Q: The target is a globin from Desulfobacterales, and the binder is a nanobody.

Target sequence: MNIEKLTEITPDLSKMPEKAISELSEKMDLLLAEMNEIMCKRPDVKSLVGEDNIQMMKDNHANHLRFVYSLLKQYNKKVLVDTVCWVYRSYRSRGFHVNYWAAQINTWIEIFKKHLSNTTYEAISPLYEWFSITIPHFSNLSDEELSNAQISVSCDKET

Starting nanobody: QVQLQESGGGLVQAGGSLRLSCAASGTTLSILAMGWYRQAPGKEREFVATIPKRLGPIYADSVKGRFTISRDNAKNTVYLQMNSLKPEDTAVYYCAVILVGRSGVAVPLQYWGQGTQVTVSS

Computed backbone of the complex, before any changes:
């Protein structure tokens, strides 16, 4: 699946309720703190992110929430897809294991279900469903681009 | 571990129809998405269709308008109705599911069935 198809299948977030955006913003510090605590306590965390990359993982958690908040305020399908493609490439090149993405997204879903109102959780869940179903596709694109002997990957394609 | 049982493959003439089904069992985890991939001899496995829990059905461009995916959540079963079949649809078709895992346990990205052969003769 290429960038054009990944962009086509993005959810429509342009009608996000202001209440959901406000709740995410109000709870951002709580959500971040719990994400960091849960992921750092995983017995396999160093296998997922690499021995020296715990702080980089925490930085990624903060960046994820800030990016999602920005998308909910001003949705853009191309920005979403291009950013995810770049994130996969950047973290894979730094030694993050492919299983990190599923671990991260599943953990966000559990944290949101615990701390967000049902209305806000239901409003953002199509985005997290898209994150989950696209993991194999973004993983394949990033690994192709990182190959030393190989072609330019479609992550740099305009669409 | 989740068990996936595909059925409905076979031999069909071009222009014909087949209906694939896949039942998922052996898990209490929520099934986020169910779908189909295919692999022709000497080719990489390619995406065919998926039906997520909350999003609408998603199709590869090569099958859009000819194939219809659906799911029965009570039976944890996904179906692929394949109409207007072409010789280039000949492949092994694999059922795939994505589960929502627990935060303290690493969970594979996707689980795969053993596949069912679809052969479209000209």
């Amino acid at each position: 699946m290429n960038i054009e198809k990944l962009t086509e299948i993005t959810p429509d977030l342009s009608k996000m309720p202001e209440k959901a955006i406000s709740e995410l913003s109000e709870k951002m510090d709580l959500l971040l703190a719990e994400m960091n605590e849960i992921m750092c306590k995983r017995p396999d965390v160093k296998s997922l992110v690499g021995e020296d990359n715990i702080q980089m993982m925490k930085d990624n958690h903060a960046n994820h929430l800030r990016f999602v908040y920005s998308l909910l305020k001003q949705y853009n399908k191309k920005v979403l897809v291009d950013t995810v493609c770049w994130v996969y490439r950047s973290y894979r090149s730094r030694g993050f294991h492919v299983n990190y993405w599923a671990a991260q997204i599943n953990t966000w879903i559990e944290i949101f279900k615990k701390h967000l109102s049902n209305t806000t959780y239901e409003a953002i869940s199509p985005l997290y469903e898209w994150f989950s179903i696209t993991i194999p596709h973004f993983s394949n694109l990033s690994d192709e681009e990182l190959s030393n002997a190989q072609i330019s990957v479609s992550c740099d394609k305009e669409t | 571990q989740v068990q996936l049982q595909e059925s409905g493959g076979g031999l069909v003439q071009a222009g014909g129809s087949l209906r694939l089904s896949c039942a998922a069992s052996g898990t209490t985890l929520s099934i986020l998405a169910m779908g189909w991939y295919r692999q022709a001899p000497g080719k990489e496995r390619e995406f065919v269709a998926t039906i997520p829990k909350r999003l609408g059905p998603i199709y590869a461009d090569s099958v859009k308008g000819r194939f219809t995916i659906s799911r029965d959540n009570a039976k944890n079963t996904v179906y692929l109705q394949m109409n207007s079949l072409k010789p280039e649809d000949t492949a092994v078709y694999y059922c795939a599911v994505i589960l929502v895992g627990r935060s303290g346990v690493a969970v594979p990205l996707q689980y795969w069935g053993q596949g069912t052969q679809v052969t479209v003769s000209s």

Where is the site?

A: It is a mostly helical surface, including target residues E122 to H137, N99 to E110, and I9 and P11 near the N-terminus. Numbering is sequential along each chain, not an antibody scheme. The structures and effects on binding are a prediction model's presumably reasonable guesses, and none is measured.

Q: What does S103K do in the binder's CDR3?

A: S103 rests against target T107 and hydrogen-bonds to target E110 through both backbone and side chain. With lysine, predicted binding is reduced, so the parent, our best design so far, stays. The variant has no reliable pose, but a long side chain may not fit where serine bonds at close range.

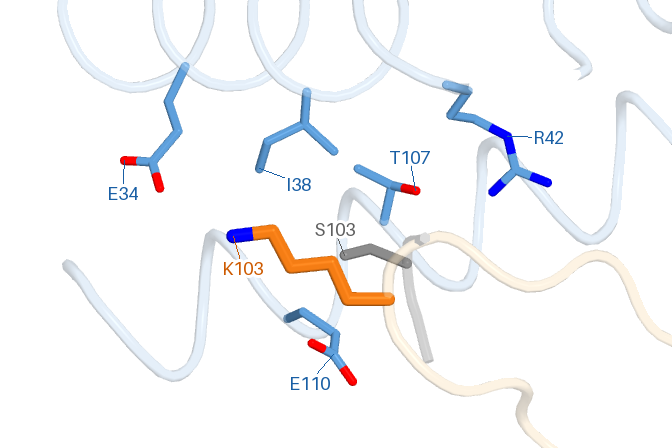
S103K near target T107 and E110, with the old side chain gray, the new one orange and target residues blue. Only one of the repeated predictions is pictured each time, with dashes for its possible hydrogen bonds; the discussion ignores those that don't recur across predictions.

Q: And Q110I, also in CDR3?

A: Binder Q110 lies against target P136. Predicted binding is essentially unchanged, and the mutation is not kept. Isoleucine only grazes P136, suggesting that this contact matters little.

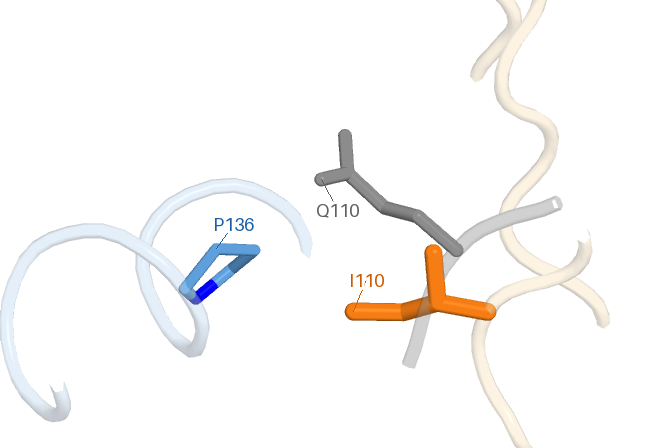
Q110I beside target P136.

Q: What about L32Y in CDR1?

A: L32 packs against target E129. The variant ranks worse, so leucine stays. Its placement is uncertain, though the aromatic ring may be too bulky here.

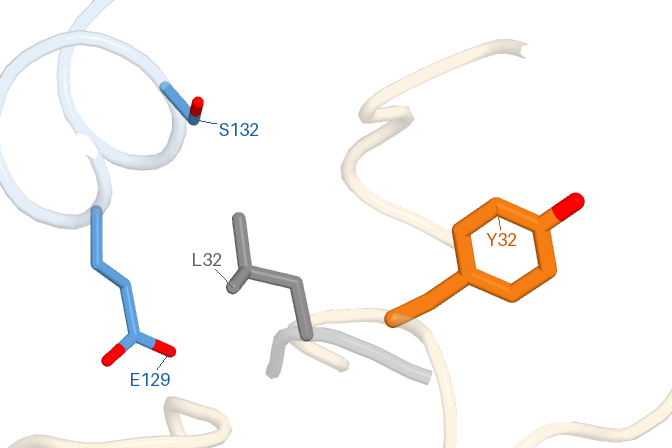
L32Y with target E129 and S132.

Q: Suppose L32V comes with L55G in CDR2?

A: Both leucines contact target E129. L55 also touches target P11 and W130, and its backbone hydrogen-bonds to E129. Computed binding goes down, and the pair is dropped. No dependable pose emerges. Lost hydrophobic packing is plausible, but neither mutation can be blamed alone.

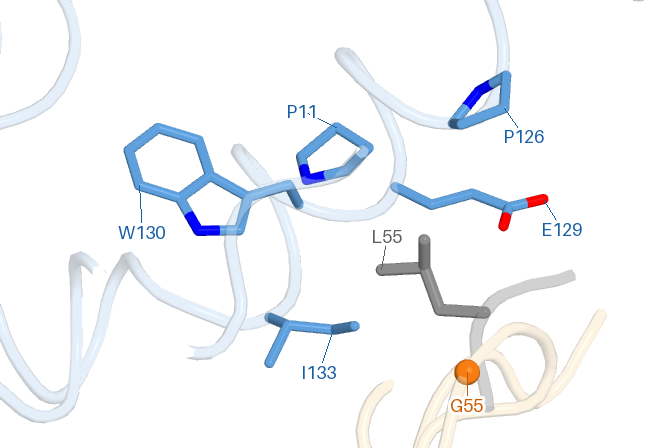
L55G among target P11, E129 and W130.

Q: How does I58L fare in CDR2?

A: I58 sits against target I9. The swap is expected to reduce affinity and is discarded. The new contacts are unclear, but since these residues are isomers, side-chain shape probably matters.

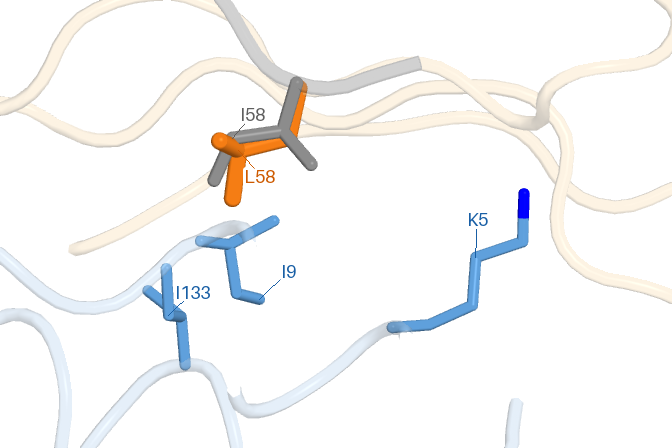
I58L near target K5, I9 and I133.

Q: And P52A in the same loop?

A: P52 leans on target E129. Predicted binding is improved, and this variant becomes the parent. Alanine keeps that contact, and binder T50 now meets target I133, although hydrogen bonds from binder K53 to target E129 and binder R54 to target S125 disappear. Removing the proline ring may let CDR2 settle more comfortably.

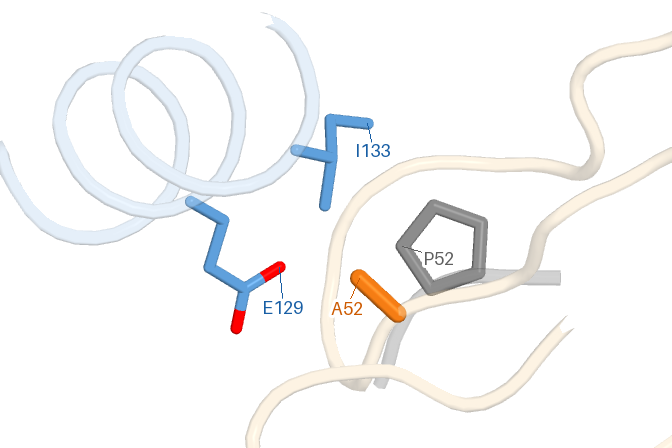
P52A beside target E129 and I133.

Q: What happens with P108L in CDR3?

A: P108 only brushes target N99. The variant ranks far worse, so proline stays. It cannot be placed with confidence, and so faint a contact does not explain the drop. Proline may hold the loop in shape.

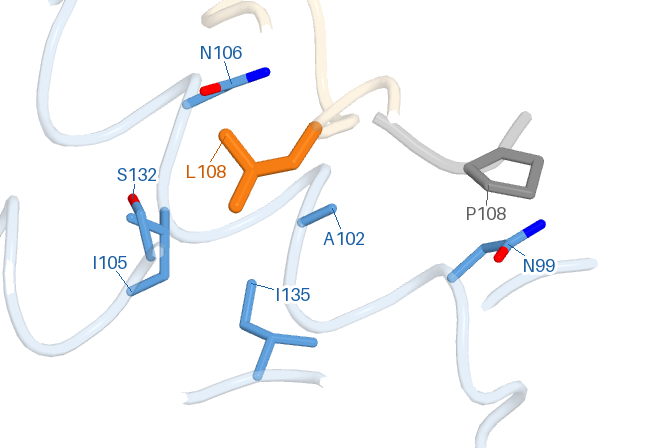
P108L laid onto the parent's pose, near target N99, A102 and I135.

Q: What about I98M with R102F, both in CDR3?

A: I98 packs against target I133, while R102 hardly reaches target E110. The variant ranks about the same, and the parent stands. Methionine adds contact with target S132, and phenylalanine stays marginal. Both positions seem tolerant, unless opposing effects cancel.

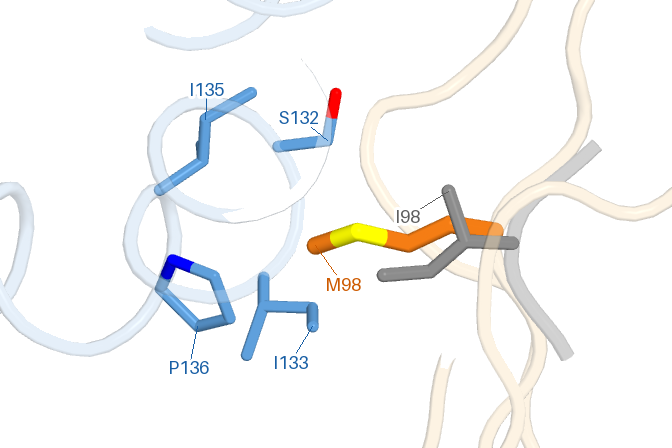
I98M with target S132, I133, I135 and P136.

Q: And A52P together with P108Q?

A: A52 contacts target E129, and P108 skims target N99. The pair is predicted to diminish binding and is set aside. There is no trustworthy pose. Undoing P52A probably costs something, and losing P108 may add to that.

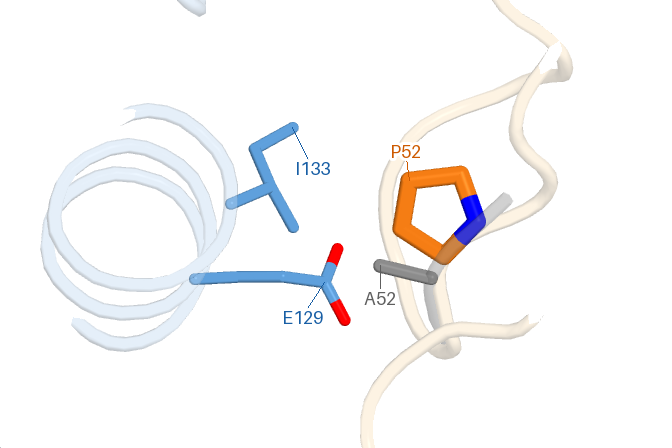
A52P near target E129 and I133.

Q: What does A33S do in CDR1?

A: A33 rests on target I133. Computed binding holds about level, so alanine stays. Serine scarcely meets I133, and packing is lost between binder T50 and target I133 and between binder L55 and target P11. These losses do not explain the level outcome.

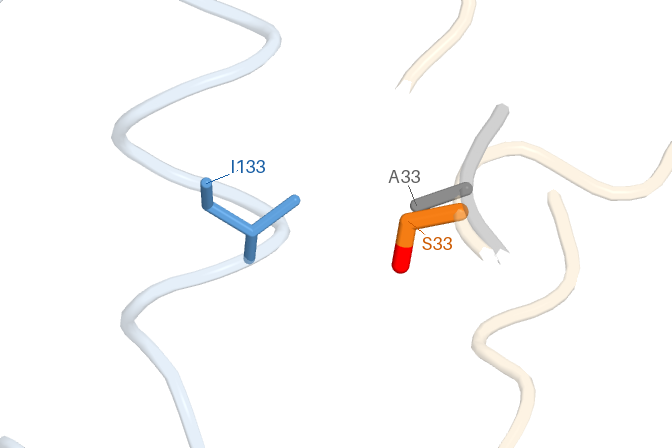
A33S beside target I133.

Q: How about L99D in CDR3?

A: Binder L99 makes only glancing contact with target N106. Predicted binding is reduced, and leucine is retained. The pose is uncertain and the contacts offer no explanation. Perhaps leucine supports the loop in a way that charged aspartate cannot.

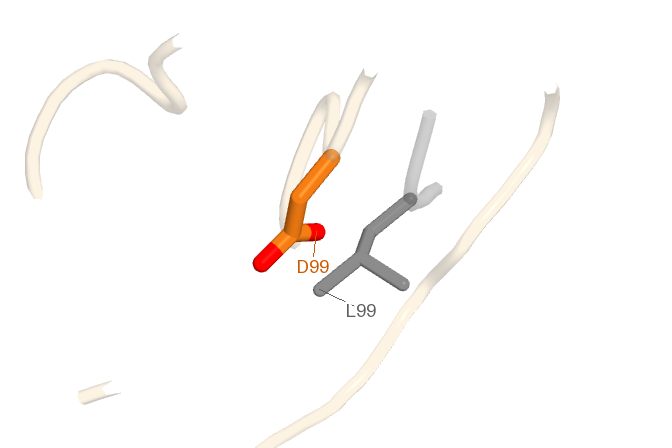
L99D, with no target residue close enough to draw.

Q: What follows from R54Y in CDR2 plus A106P in CDR3?

A: In the parent, R54 forms salt bridges with target E122 and E129 and lies along S125 and P126. Binder A106 grazes target R42 and D44. The pair is expected to enhance affinity greatly, making this the new parent. Tyrosine spreads over target Y121, E122, S125, P126 and E129, keeping the backbone hydrogen bond to E129, while P106 only brushes R42. The ring's fit against the helix may outweigh exposed salt bridges, but proline could also stiffen CDR3, so the credit cannot be assigned.

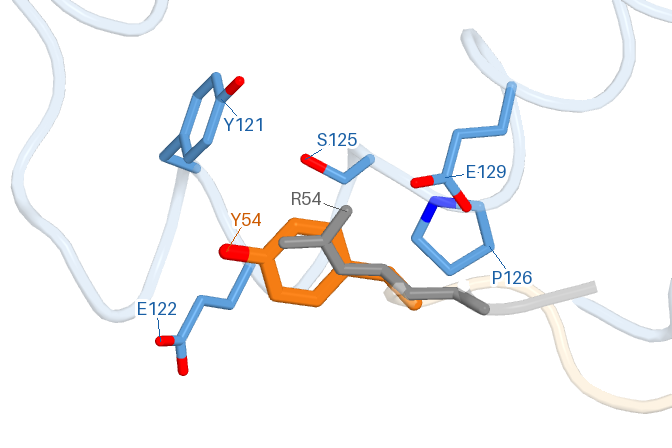
R54Y with target Y121, E122, S125, P126 and E129.

Q: And K53R with V105L, next to those positions?

A: K53 has little contact with target E129, and V105 little with target R42. Computed binding goes up, and both mutations join the parent. R53 now makes a backbone hydrogen bond to E129, and L105 makes one to R42. That suggests better loop positioning, though either mutation could be responsible.

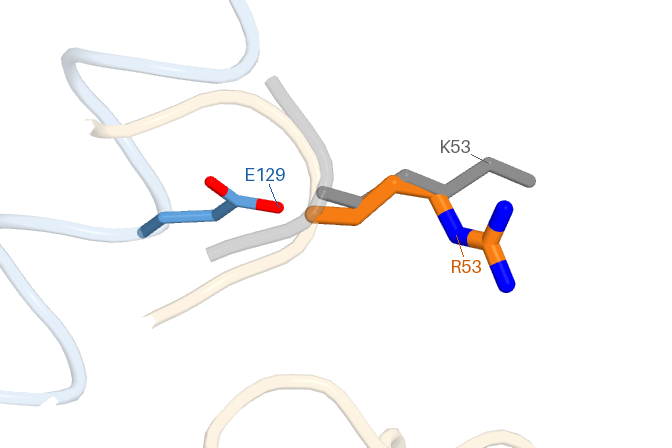
K53R beside target E129.

Q: What about L55G with S103M?

A: L55 now nestles among target P11, P126, E129 and W130, and S103 hydrogen-bonds to target E110. Predicted binding is sharply reduced, so the parent stays. The nanobody adopts a different pose, with glycine just skimming target S125 and E129 and methionine brushing target D44. Changing both positions probably removes anchors for the parent's orientation.

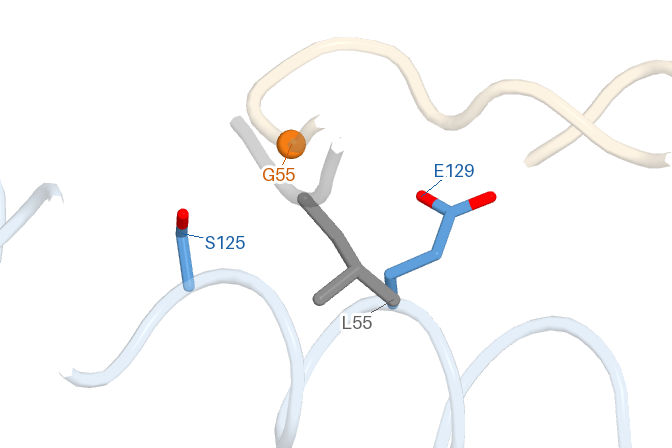
L55G near target S125 and E129, with the parent laid onto the new pose.

Q: And L55N with S103N?

A: The parent again has leucine in the patch by target W130 and serine bonded to target E110. This variant ranks worse and is not kept. N55 hydrogen-bonds to target E129 and the backbone of P126, and binder Y54 gains a bond to target E122. However, N103 leaves E110 for target I38, and binder A33 and T50 lose their packing against target I133. The new polar bonds apparently do not repay these losses, though the two mutations' effects are not separated.

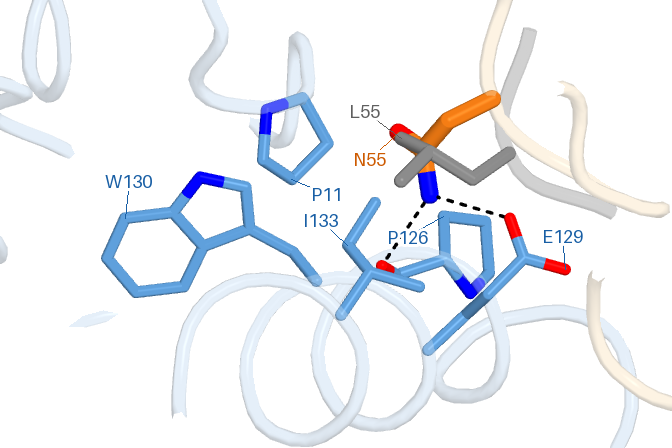
L55N among target P11, P126, E129 and W130.

Q: Which design is best overall?

A: The one carrying P52A, K53R, R54Y, V105L and A106P. It ranks far better than the start, and its interface is predicted with confidence.

Final sequence: QVQLQESGGGLVQAGGSLRLSCAASGTTLSILAMGWYRQAPGKEREFVATIARYLGPIYADSVKGRFTISRDNAKNTVYLQMNSLKPEDTAVYYCAVILVGRSGLPVPLQYWGQGTQVTVSS

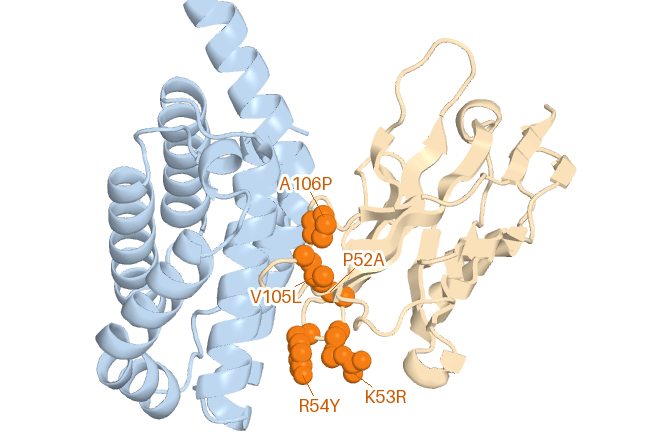
The final complex, with the target pale blue, the binder pale orange and side chains that differ from the start as orange spheres.

Q: So what does this target want from a binder?

A: The predictions favor a CDR2 that grips target E129 through backbone hydrogen bonds from binder positions 53 to 55. They prefer small alanine over proline at 52 and isoleucine at 58, against target I9. Judging from paired mutations, they also favor an aromatic ring at 54 along the helix and a hydrophobic leucine at 55 by target P11 and W130.

Elsewhere, the favored binder has leucine at 32, surrounds target I133 with A33, T50 and I98, and offers target E110 a small hydrogen-bonding serine at 103. R53, L105 and P106 belong to the best combination, although none is assessed alone.

The predictions argue against tyrosine at binder position 32, aspartate at 99, larger side chains at 103 and replacing P108. Variants with glycine or asparagine at 55 also rank worse, even when they gain hydrogen bonds.